Designing a minibinder against an Actinomycetota peptide deformylase

The chemical problem at this site is to cover greasy side chains while satisfying the charged groups around them. The target, peptide deformylase from Actinomycetota, presents aromatic and aliphatic residues, several glutamates, an arginine and stretches of glycine-containing loop. All structures and outcomes here are model predictions, and experiments might show something different.

Target sequence: MALKIRTFGDPVLREKSHRIEKIDSDVKELIREMSETLEESPGRIGLAAPQVGILKRLFIYDLGYGLRCLINPDIVCGEGEELSEEGCLSFPGVYVAVPRFEKVRIRCLTQRGQDIVIEAEGFGARILQHEYDHLEGILIVDRCDSEEKKRALKEYQELDIQRTFECG

Starting binder sequence: GEREAFLRALDEALEREVGRFPGSIKTEEDAREFMFYFNRRALAENPRFREEIERNRDGYARRALELARARRQ

In silico complex, binder last:
Amino acid sequence: MALKIRTFGDPVLREKSHRIEKIDSDVKELIREMSETLEESPGRIGLAAPQVGILKRLFIYDLGYGLRCLINPDIVCGEGEELSEEGCLSFPGVYVAVPRFEKVRIRCLTQRGQDIVIEAEGFGARILQHEYDHLEGILIVDRCDSEEKKRALKEYQELDIQRTFECG
Amino acid sequence: GEREAFLRALDEALEREVGRFPGSIKTEEDAREFMFYFNRRALAENPRFREEIERNRDGYARRALELARARRQ
Repeated sequence: MALKIRTFGDPVLREKSHRIEKIDSDVKELIREMSETLEESPGRIGLAAPQVGILKRLFIYDLGYGLRCLINPDIVCGEGEELSEEGCLSFPGVYVAVPRFEKVRIRCLTQRGQDIVIEAEGFGARILQHEYDHLEGILIVDRCDSEEKKRALKEYQELDIQRTFECG
Repeated sequence: GEREAFLRALDEALEREVGRFPGSIKTEEDAREFMFYFNRRALAENPRFREEIERNRDGYARRALELARARRQ
């Protein structure tokens, strides 16, 4: 069953997610529900648990190699810097320029409990860093300069008012 | 017709979306990952054009890479 995506303004998006101590049936069910949610969501390739209201340190993504789940991820190191626009499912209709590492090394658990290290570059690295930030309660507007943040928040408010009016 | 109009809109959307990520699309692997993202979105928004979108998968990865390179200049 697909879960509801939480959007900007919801306090859950600003909370730090809690470590998963045991990969039990509740965690496995969450992964299934998040996978269904991602599958039913237009233009989505990644989803973090806080975006569906669950403060657990996991996210899922698919870069074309099948669905992957990272549990208790830590960014061990990053190299380089690249500035590109990002949008977010929790901040619909708005894009901001976000600096990210060009390359990252991430330590995590798989959903089977194996301790692994993932190295990612370019587009994939950007996606993983974006999803990781959600586990810290960090949104894309926290990573752009103050002028861009002001513009993005104003634009979001205008879009949100318009959507509310259209829904009646 | 409607199919040709869709293909033109798809090409315009590709150019627009690449323009948002030109620094993140540097290698053929980047382009394939980006095209997976792009095609998922296109299919979700236009399920009736599944065949056209799926046929586009491999051919547009190199185009996305070329567009990103041009946008960085």

The 73-residue binder meets the target through the end of its first helix, its second helix and the loop between them. Each design is compared with the baseline, the best design up to that point.

Design 1. If we introduce F21L, we see tighter predicted binding. In the binder's loop, Leu21 rests against target Phe123 as the phenylalanine did, and binder Glu33 now reaches that ring too. Binder Phe36 loses contact with target Ile45, and binder Arg40 loses its hydrogen bond to the target's Leu38 backbone. A smaller hydrophobic side chain may fit better beside Phe123. F21L enters the baseline.

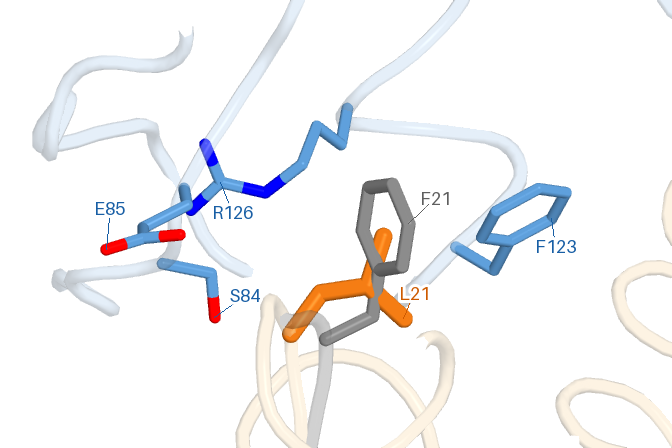
F21L near target Ser84, Glu85, Phe123 and Arg126, with the old side chain gray, the new one orange and target residues blue. Here and below, any dashes link polar atoms that lie close in one sampled model; the discussion ignores those that don't recur across predictions.

Design 2. When G23A is modeled, the complex is destabilized. Binder Gly23, also in the loop, makes a backbone hydrogen bond to target Glu82, which alanine replaces with simple contact. A new salt bridge from binder Lys26 to Glu82 does not compensate. The loop may need a backbone shape that glycine adopts most easily.

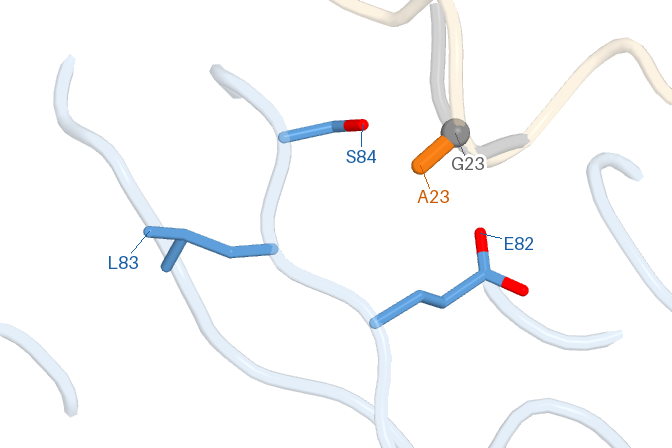
G23A beside target Glu82, Leu83 and Ser84.

Design 3. The R20V variant shows sharply reduced predicted binding. Binder Arg20, in the first helix, lies against target Tyr95 and holds target Glu85 through both a salt bridge and a backbone hydrogen bond. Valine has neither the charge nor the reach, a plausible reason why the variant cannot be placed reliably on the target.

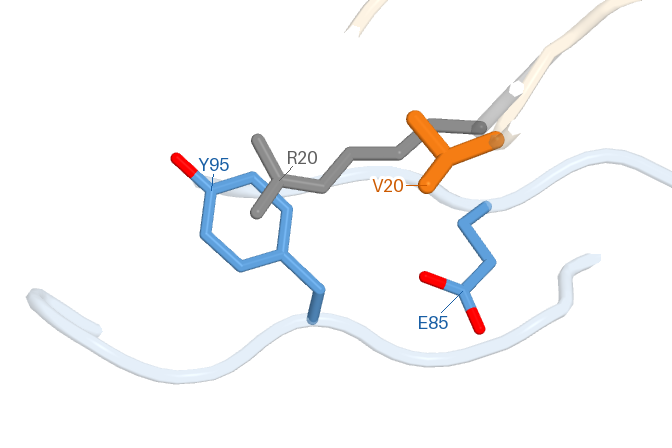
R20V with target Glu85 and Tyr95.

Design 4. F34I likely makes a much looser binder than the baseline. Binder Phe34, in the second helix, sits against target Phe123, whereas the isoleucine variant has no dependable binding position. Both residues are hydrophobic, so the ring's size or flat shape probably matters.

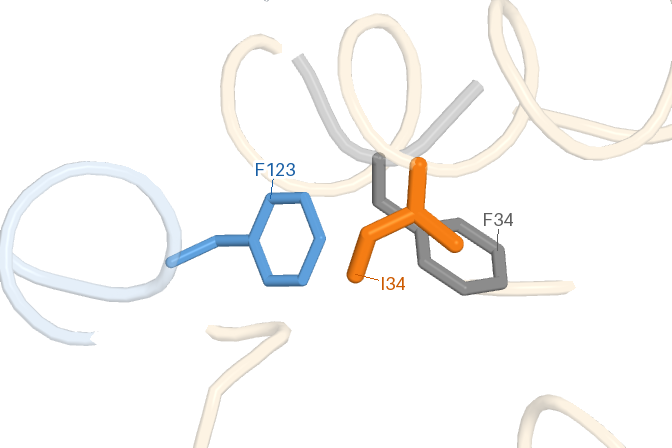
F34I next to target Phe123.

Design 5. E33R is worth a look because it greatly impairs predicted binding. From the second helix, binder Glu33 touches target Leu63, Tyr65 and Phe123 and hydrogen-bonds to Tyr65. Arginine is longer and replaces a hydrogen-bond acceptor with a donor. Either change could explain why the modeled placement becomes uncertain.

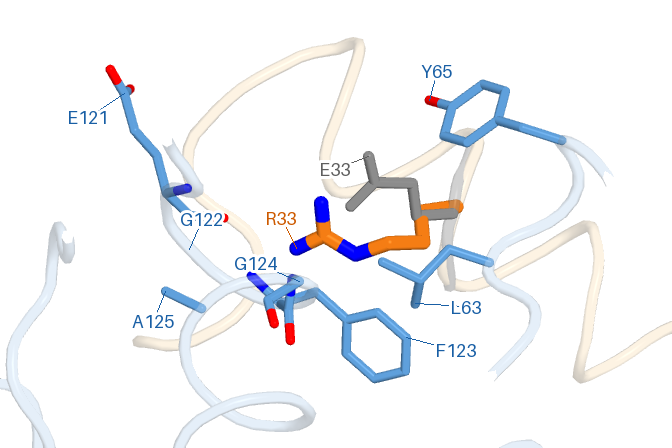
E33R laid onto the earlier design's pose, near target Leu63, Tyr65, Phe123 and Gly124.

Design 6. If we introduce D30L, we see far looser predicted binding. Binder Asp30, early in the second helix, hydrogen-bonds to the backbone of target Phe123. The leucine variant yields no trustworthy complex, perhaps because a bulky, nonpolar group fits poorly so close to that backbone.

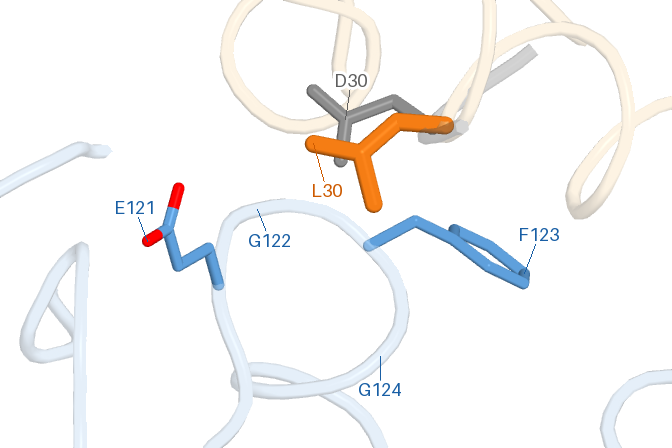
D30L laid onto the earlier design's pose, beside target Glu121, Gly122, Phe123 and Gly124.

Design 7. When E29L is modeled, the complex is stabilized. Binder position 29, in the second helix, only grazes target Tyr65 with either side chain. Binder Phe36 regains target Ile45, and binder Arg40 shifts its hydrogen bond from the target's Arg44 backbone to that of Leu38, while binder Gly23 loses its bond to target Glu82. These contacts give no clear explanation, though removing a negative charge near an acidic surface may help. E29L joins F21L in the baseline.

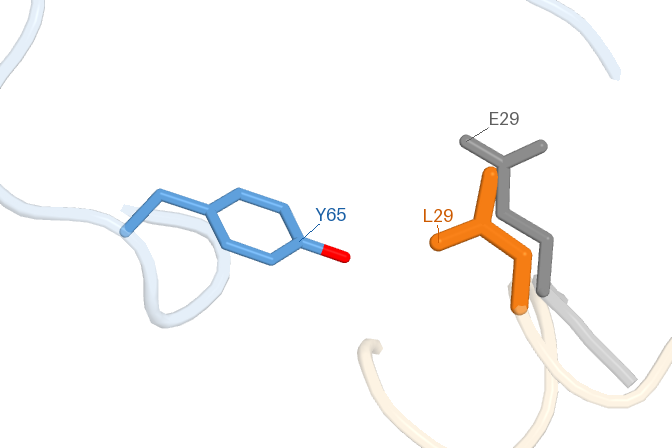
E29L near target Tyr65.

Design 8. The R20Y variant shows greatly reduced predicted binding. Tyrosine offers bulk and a ring that might meet target Tyr95, but it cannot replace the salt bridge from binder Arg20 to target Glu85. As with valine, no reliable arrangement emerges, which suggests that size is no substitute for arginine's charge and shape.

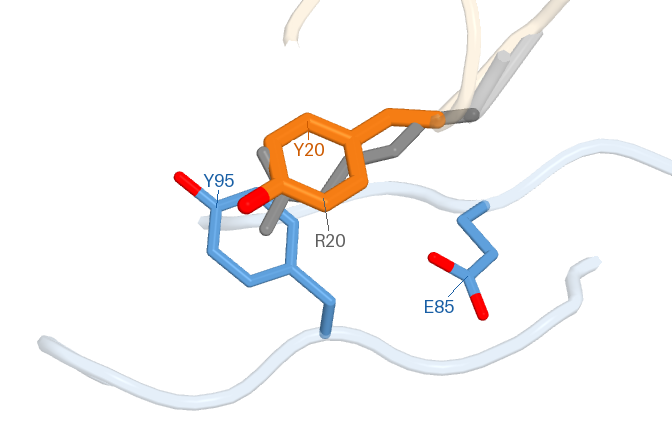
R20Y with target Glu85 and Tyr95.

Design 9. L21F likely makes a far looser binder than the baseline. The restored phenylalanine keeps leucine's contact with target Phe123 and adds target Arg126. Binder Arg40 gains hydrogen bonds to the target backbone at Gly43 and Arg44, while binder Glu33 slips off Phe123. The direction agrees with design 1, although the contacts do not account for so large a drop.

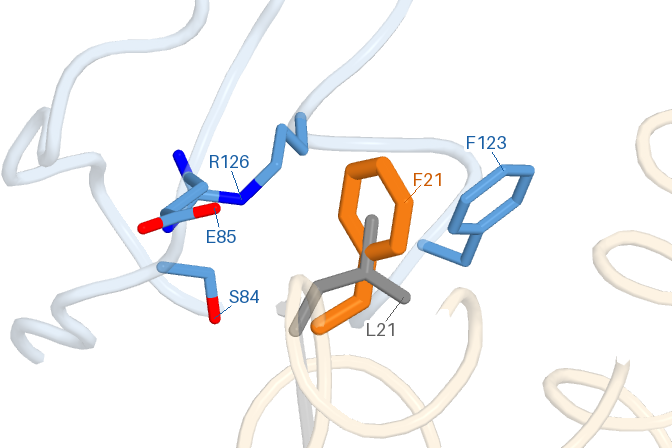
L21F among target Ser84, Glu85, Phe123 and Arg126.

Design 10. D30E merits attention because it severely weakens predicted binding. Glutamate keeps the charge of binder Asp30, which bonds to the target's Phe123 backbone, but carries it one carbon farther out. The variant has no convincing placement. Together with the leucine result, this suggests that space here is limited.

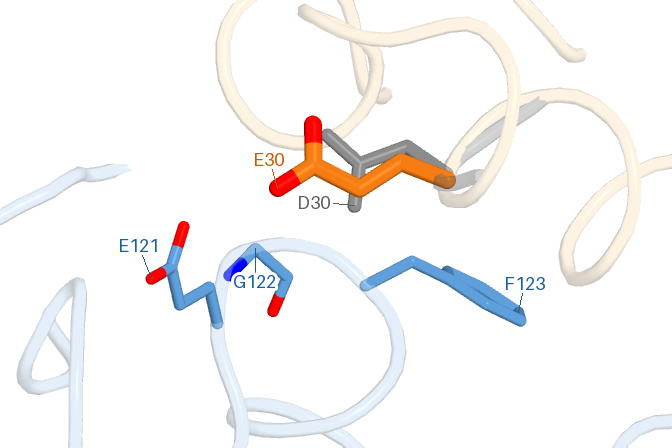
D30E beside target Glu121, Gly122 and Phe123.

Design 11. If we introduce E33T, we see much looser predicted binding. Threonine is probably too short to reproduce binder Glu33's hydrogen bond to target Tyr65 and its contacts with target Leu63 and Phe123, and the complex becomes uncertain. With arginine also disfavored, the position appears to need glutamate's combination of length and acceptor chemistry.

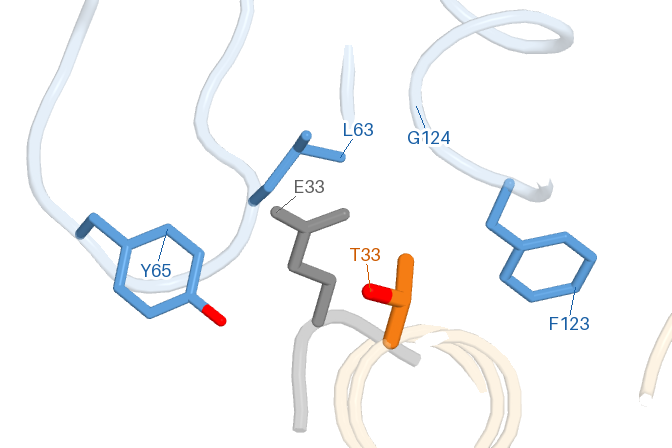
E33T near target Leu63, Tyr65, Phe123 and Gly124.

Design 12. When E17R is modeled, the complex is strongly destabilized. Binder position 17, in the first helix, merely brushes target Tyr95 before and after. Farther away, binder Phe36 leaves target Ile45, and binder Arg40 trades its bond to the target's Leu38 backbone for contact and a hydrogen bond with Pro42. The local contacts do not explain the loss, though a new positive charge one turn from binder Arg20 might unsettle the helix.

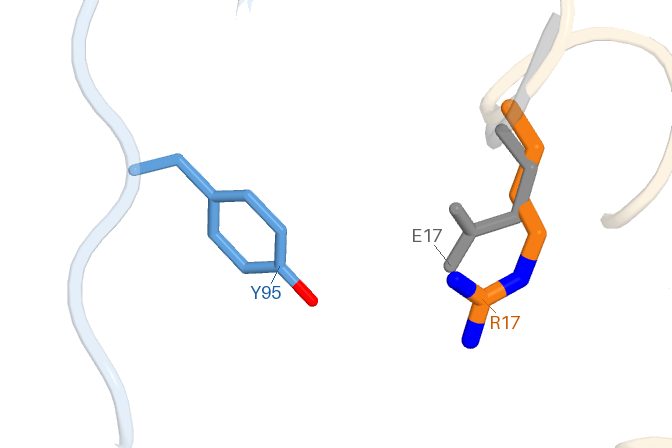
E17R near target Tyr95.

Design 13. The D30S variant shows improved predicted binding. Serine gives up aspartate's hydrogen bond to the target's Phe123 backbone and only skims target Glu121, Gly122 and Phe123. Binder Thr27 now hydrogen-bonds to Glu121, binder Leu29 rests against it, and binder Gly23 recovers its bond to target Glu82, although binder Glu33 leaves Phe123. A small, neutral residue probably lets its neighbors settle onto the acidic Glu121. The baseline becomes F21L+E29L+D30S.

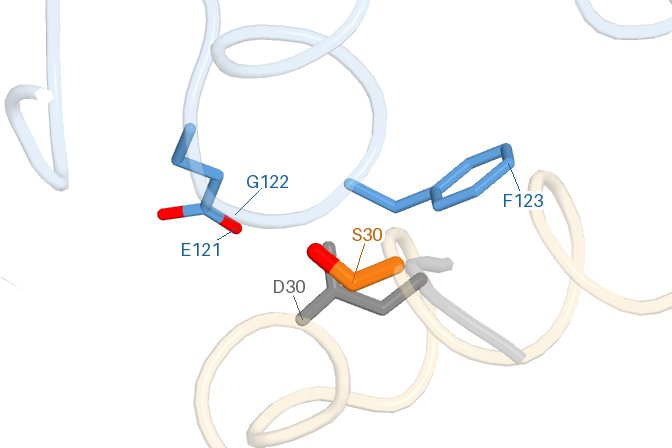
D30S beside target Glu121, Gly122 and Phe123.

Design 14. S30Q likely makes a much looser binder than the baseline. Glutamine makes fuller contact with target Glu121 and Gly122 than serine does, but binder Thr27 and Leu29 both lose Glu121, and binder Glu33 loses its hydrogen bond to the target's Gly124 backbone. Since glutamine is neutral and polar, crowding is the likeliest cause, consistent with the leucine and glutamate results.

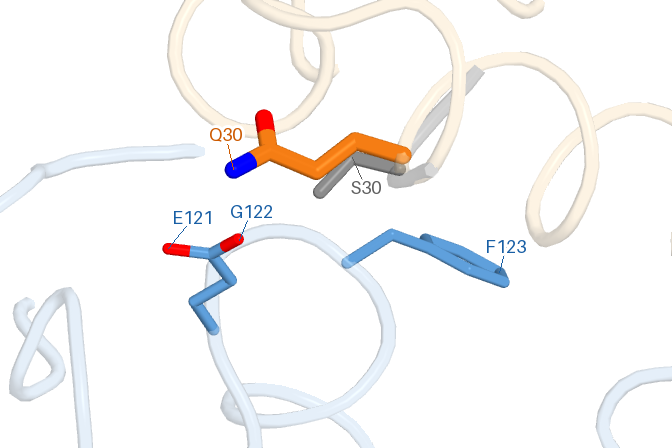
S30Q beside target Glu121, Gly122 and Phe123.

Design 15. G23K is worth a look because it impairs predicted binding. Lysine touches target Glu82 without forming a salt bridge, and the backbone hydrogen bond from binder position 23 disappears as binder Ser24 gains one to the same glutamate. Design 7 improves despite losing that bond, so the penalty for both alanine and lysine may have more to do with loop shape.

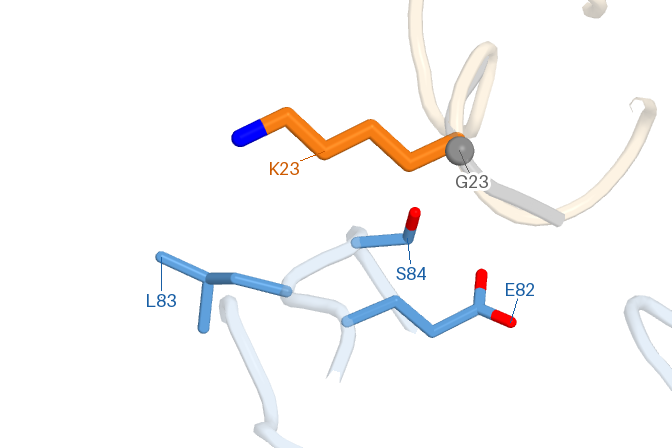
G23K beside target Glu82, Leu83 and Ser84.

Design 16. If we introduce L21S, we see looser predicted binding. Serine gives up leucine's contact with target Phe123 and makes only glancing contact with target Ser84, while binder Ser24 loses its hydrogen bond to target Glu82. Position 21 seems to need enough nonpolar bulk to reach the ring and support the loop.

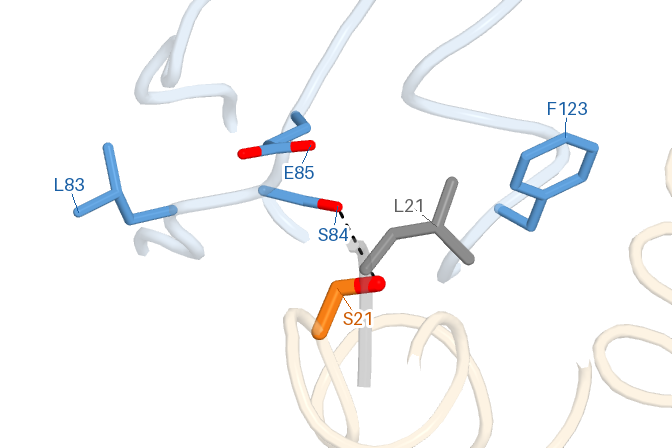
L21S near target Leu83, Ser84, Glu85 and Phe123.

Design 17. When Y37F is modeled, the complex is destabilized. In the binder's second helix, either ring lies against target Gly43, Ile45 and Phe123. The tyrosine hydroxyl appears to help, but the unchanged contacts do not show how.

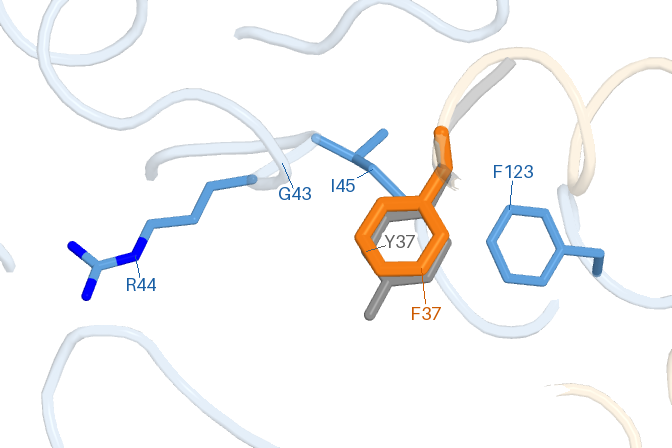
Y37F with target Gly43, Arg44, Ile45 and Phe123.

Design 18. The L21F variant, now built with Ser30 in place, shows greatly reduced predicted binding. Phenylalanine rests on target Ser84 instead of Phe123, and binder Leu29 loses target Glu121. The ring takes a different position than in design 9 and again fares poorly, suggesting that it is an awkward fit in this loop.

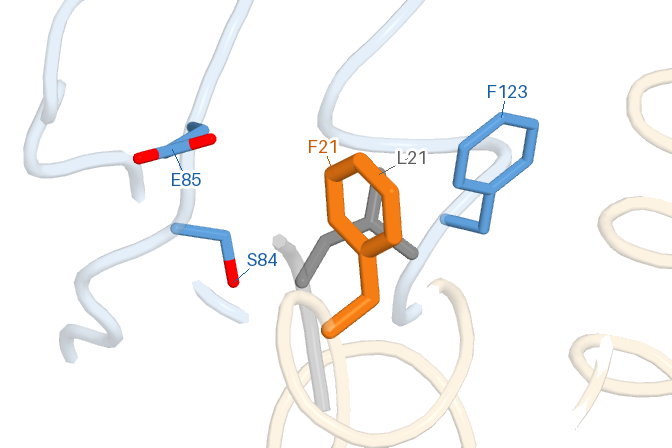
L21F near target Ser84, Glu85 and Phe123.

The best design overall is design 13, F21L+E29L+D30S. It is predicted to bind far better than the starting binder, and its interface is modeled with confidence.

Final binder sequence: GEREAFLRALDEALEREVGRLPGSIKTELSAREFMFYFNRRALAENPRFREEIERNRDGYARRALELARARRQ

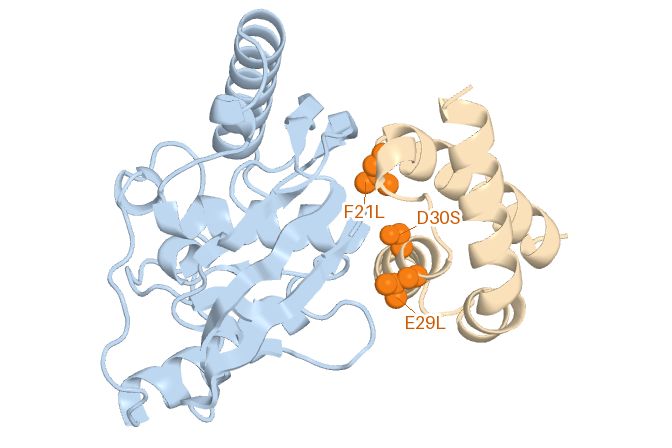
The final complex, with the target pale blue, the binder pale orange and the side chains that differ from the start as orange spheres.

The predictions favor a binder that surrounds target Phe123 with well-fitted side chains: leucine at 21, phenylalanine at 34 and tyrosine at 37. Polar anchors flank this core, with binder Arg20 paired to target Glu85 and binder Glu33 bonded to target Tyr65 and the Gly124 backbone. Glycine is preferred at binder position 23, leucine over glutamate at 29, and a small, neutral serine at 30, which appears to let binder Thr27 and Leu29 reach target Glu121. Binder Ser24, Lys26, Phe36, Arg41 and Ala44 also contact the target, but their preferences are untested.

The same predictions argue against bulky or long side chains at binder position 30, phenylalanine or serine at 21, and arginine at 17. They also disfavor every replacement tried for binder Arg20, Gly23, Glu33, Phe34 and Tyr37.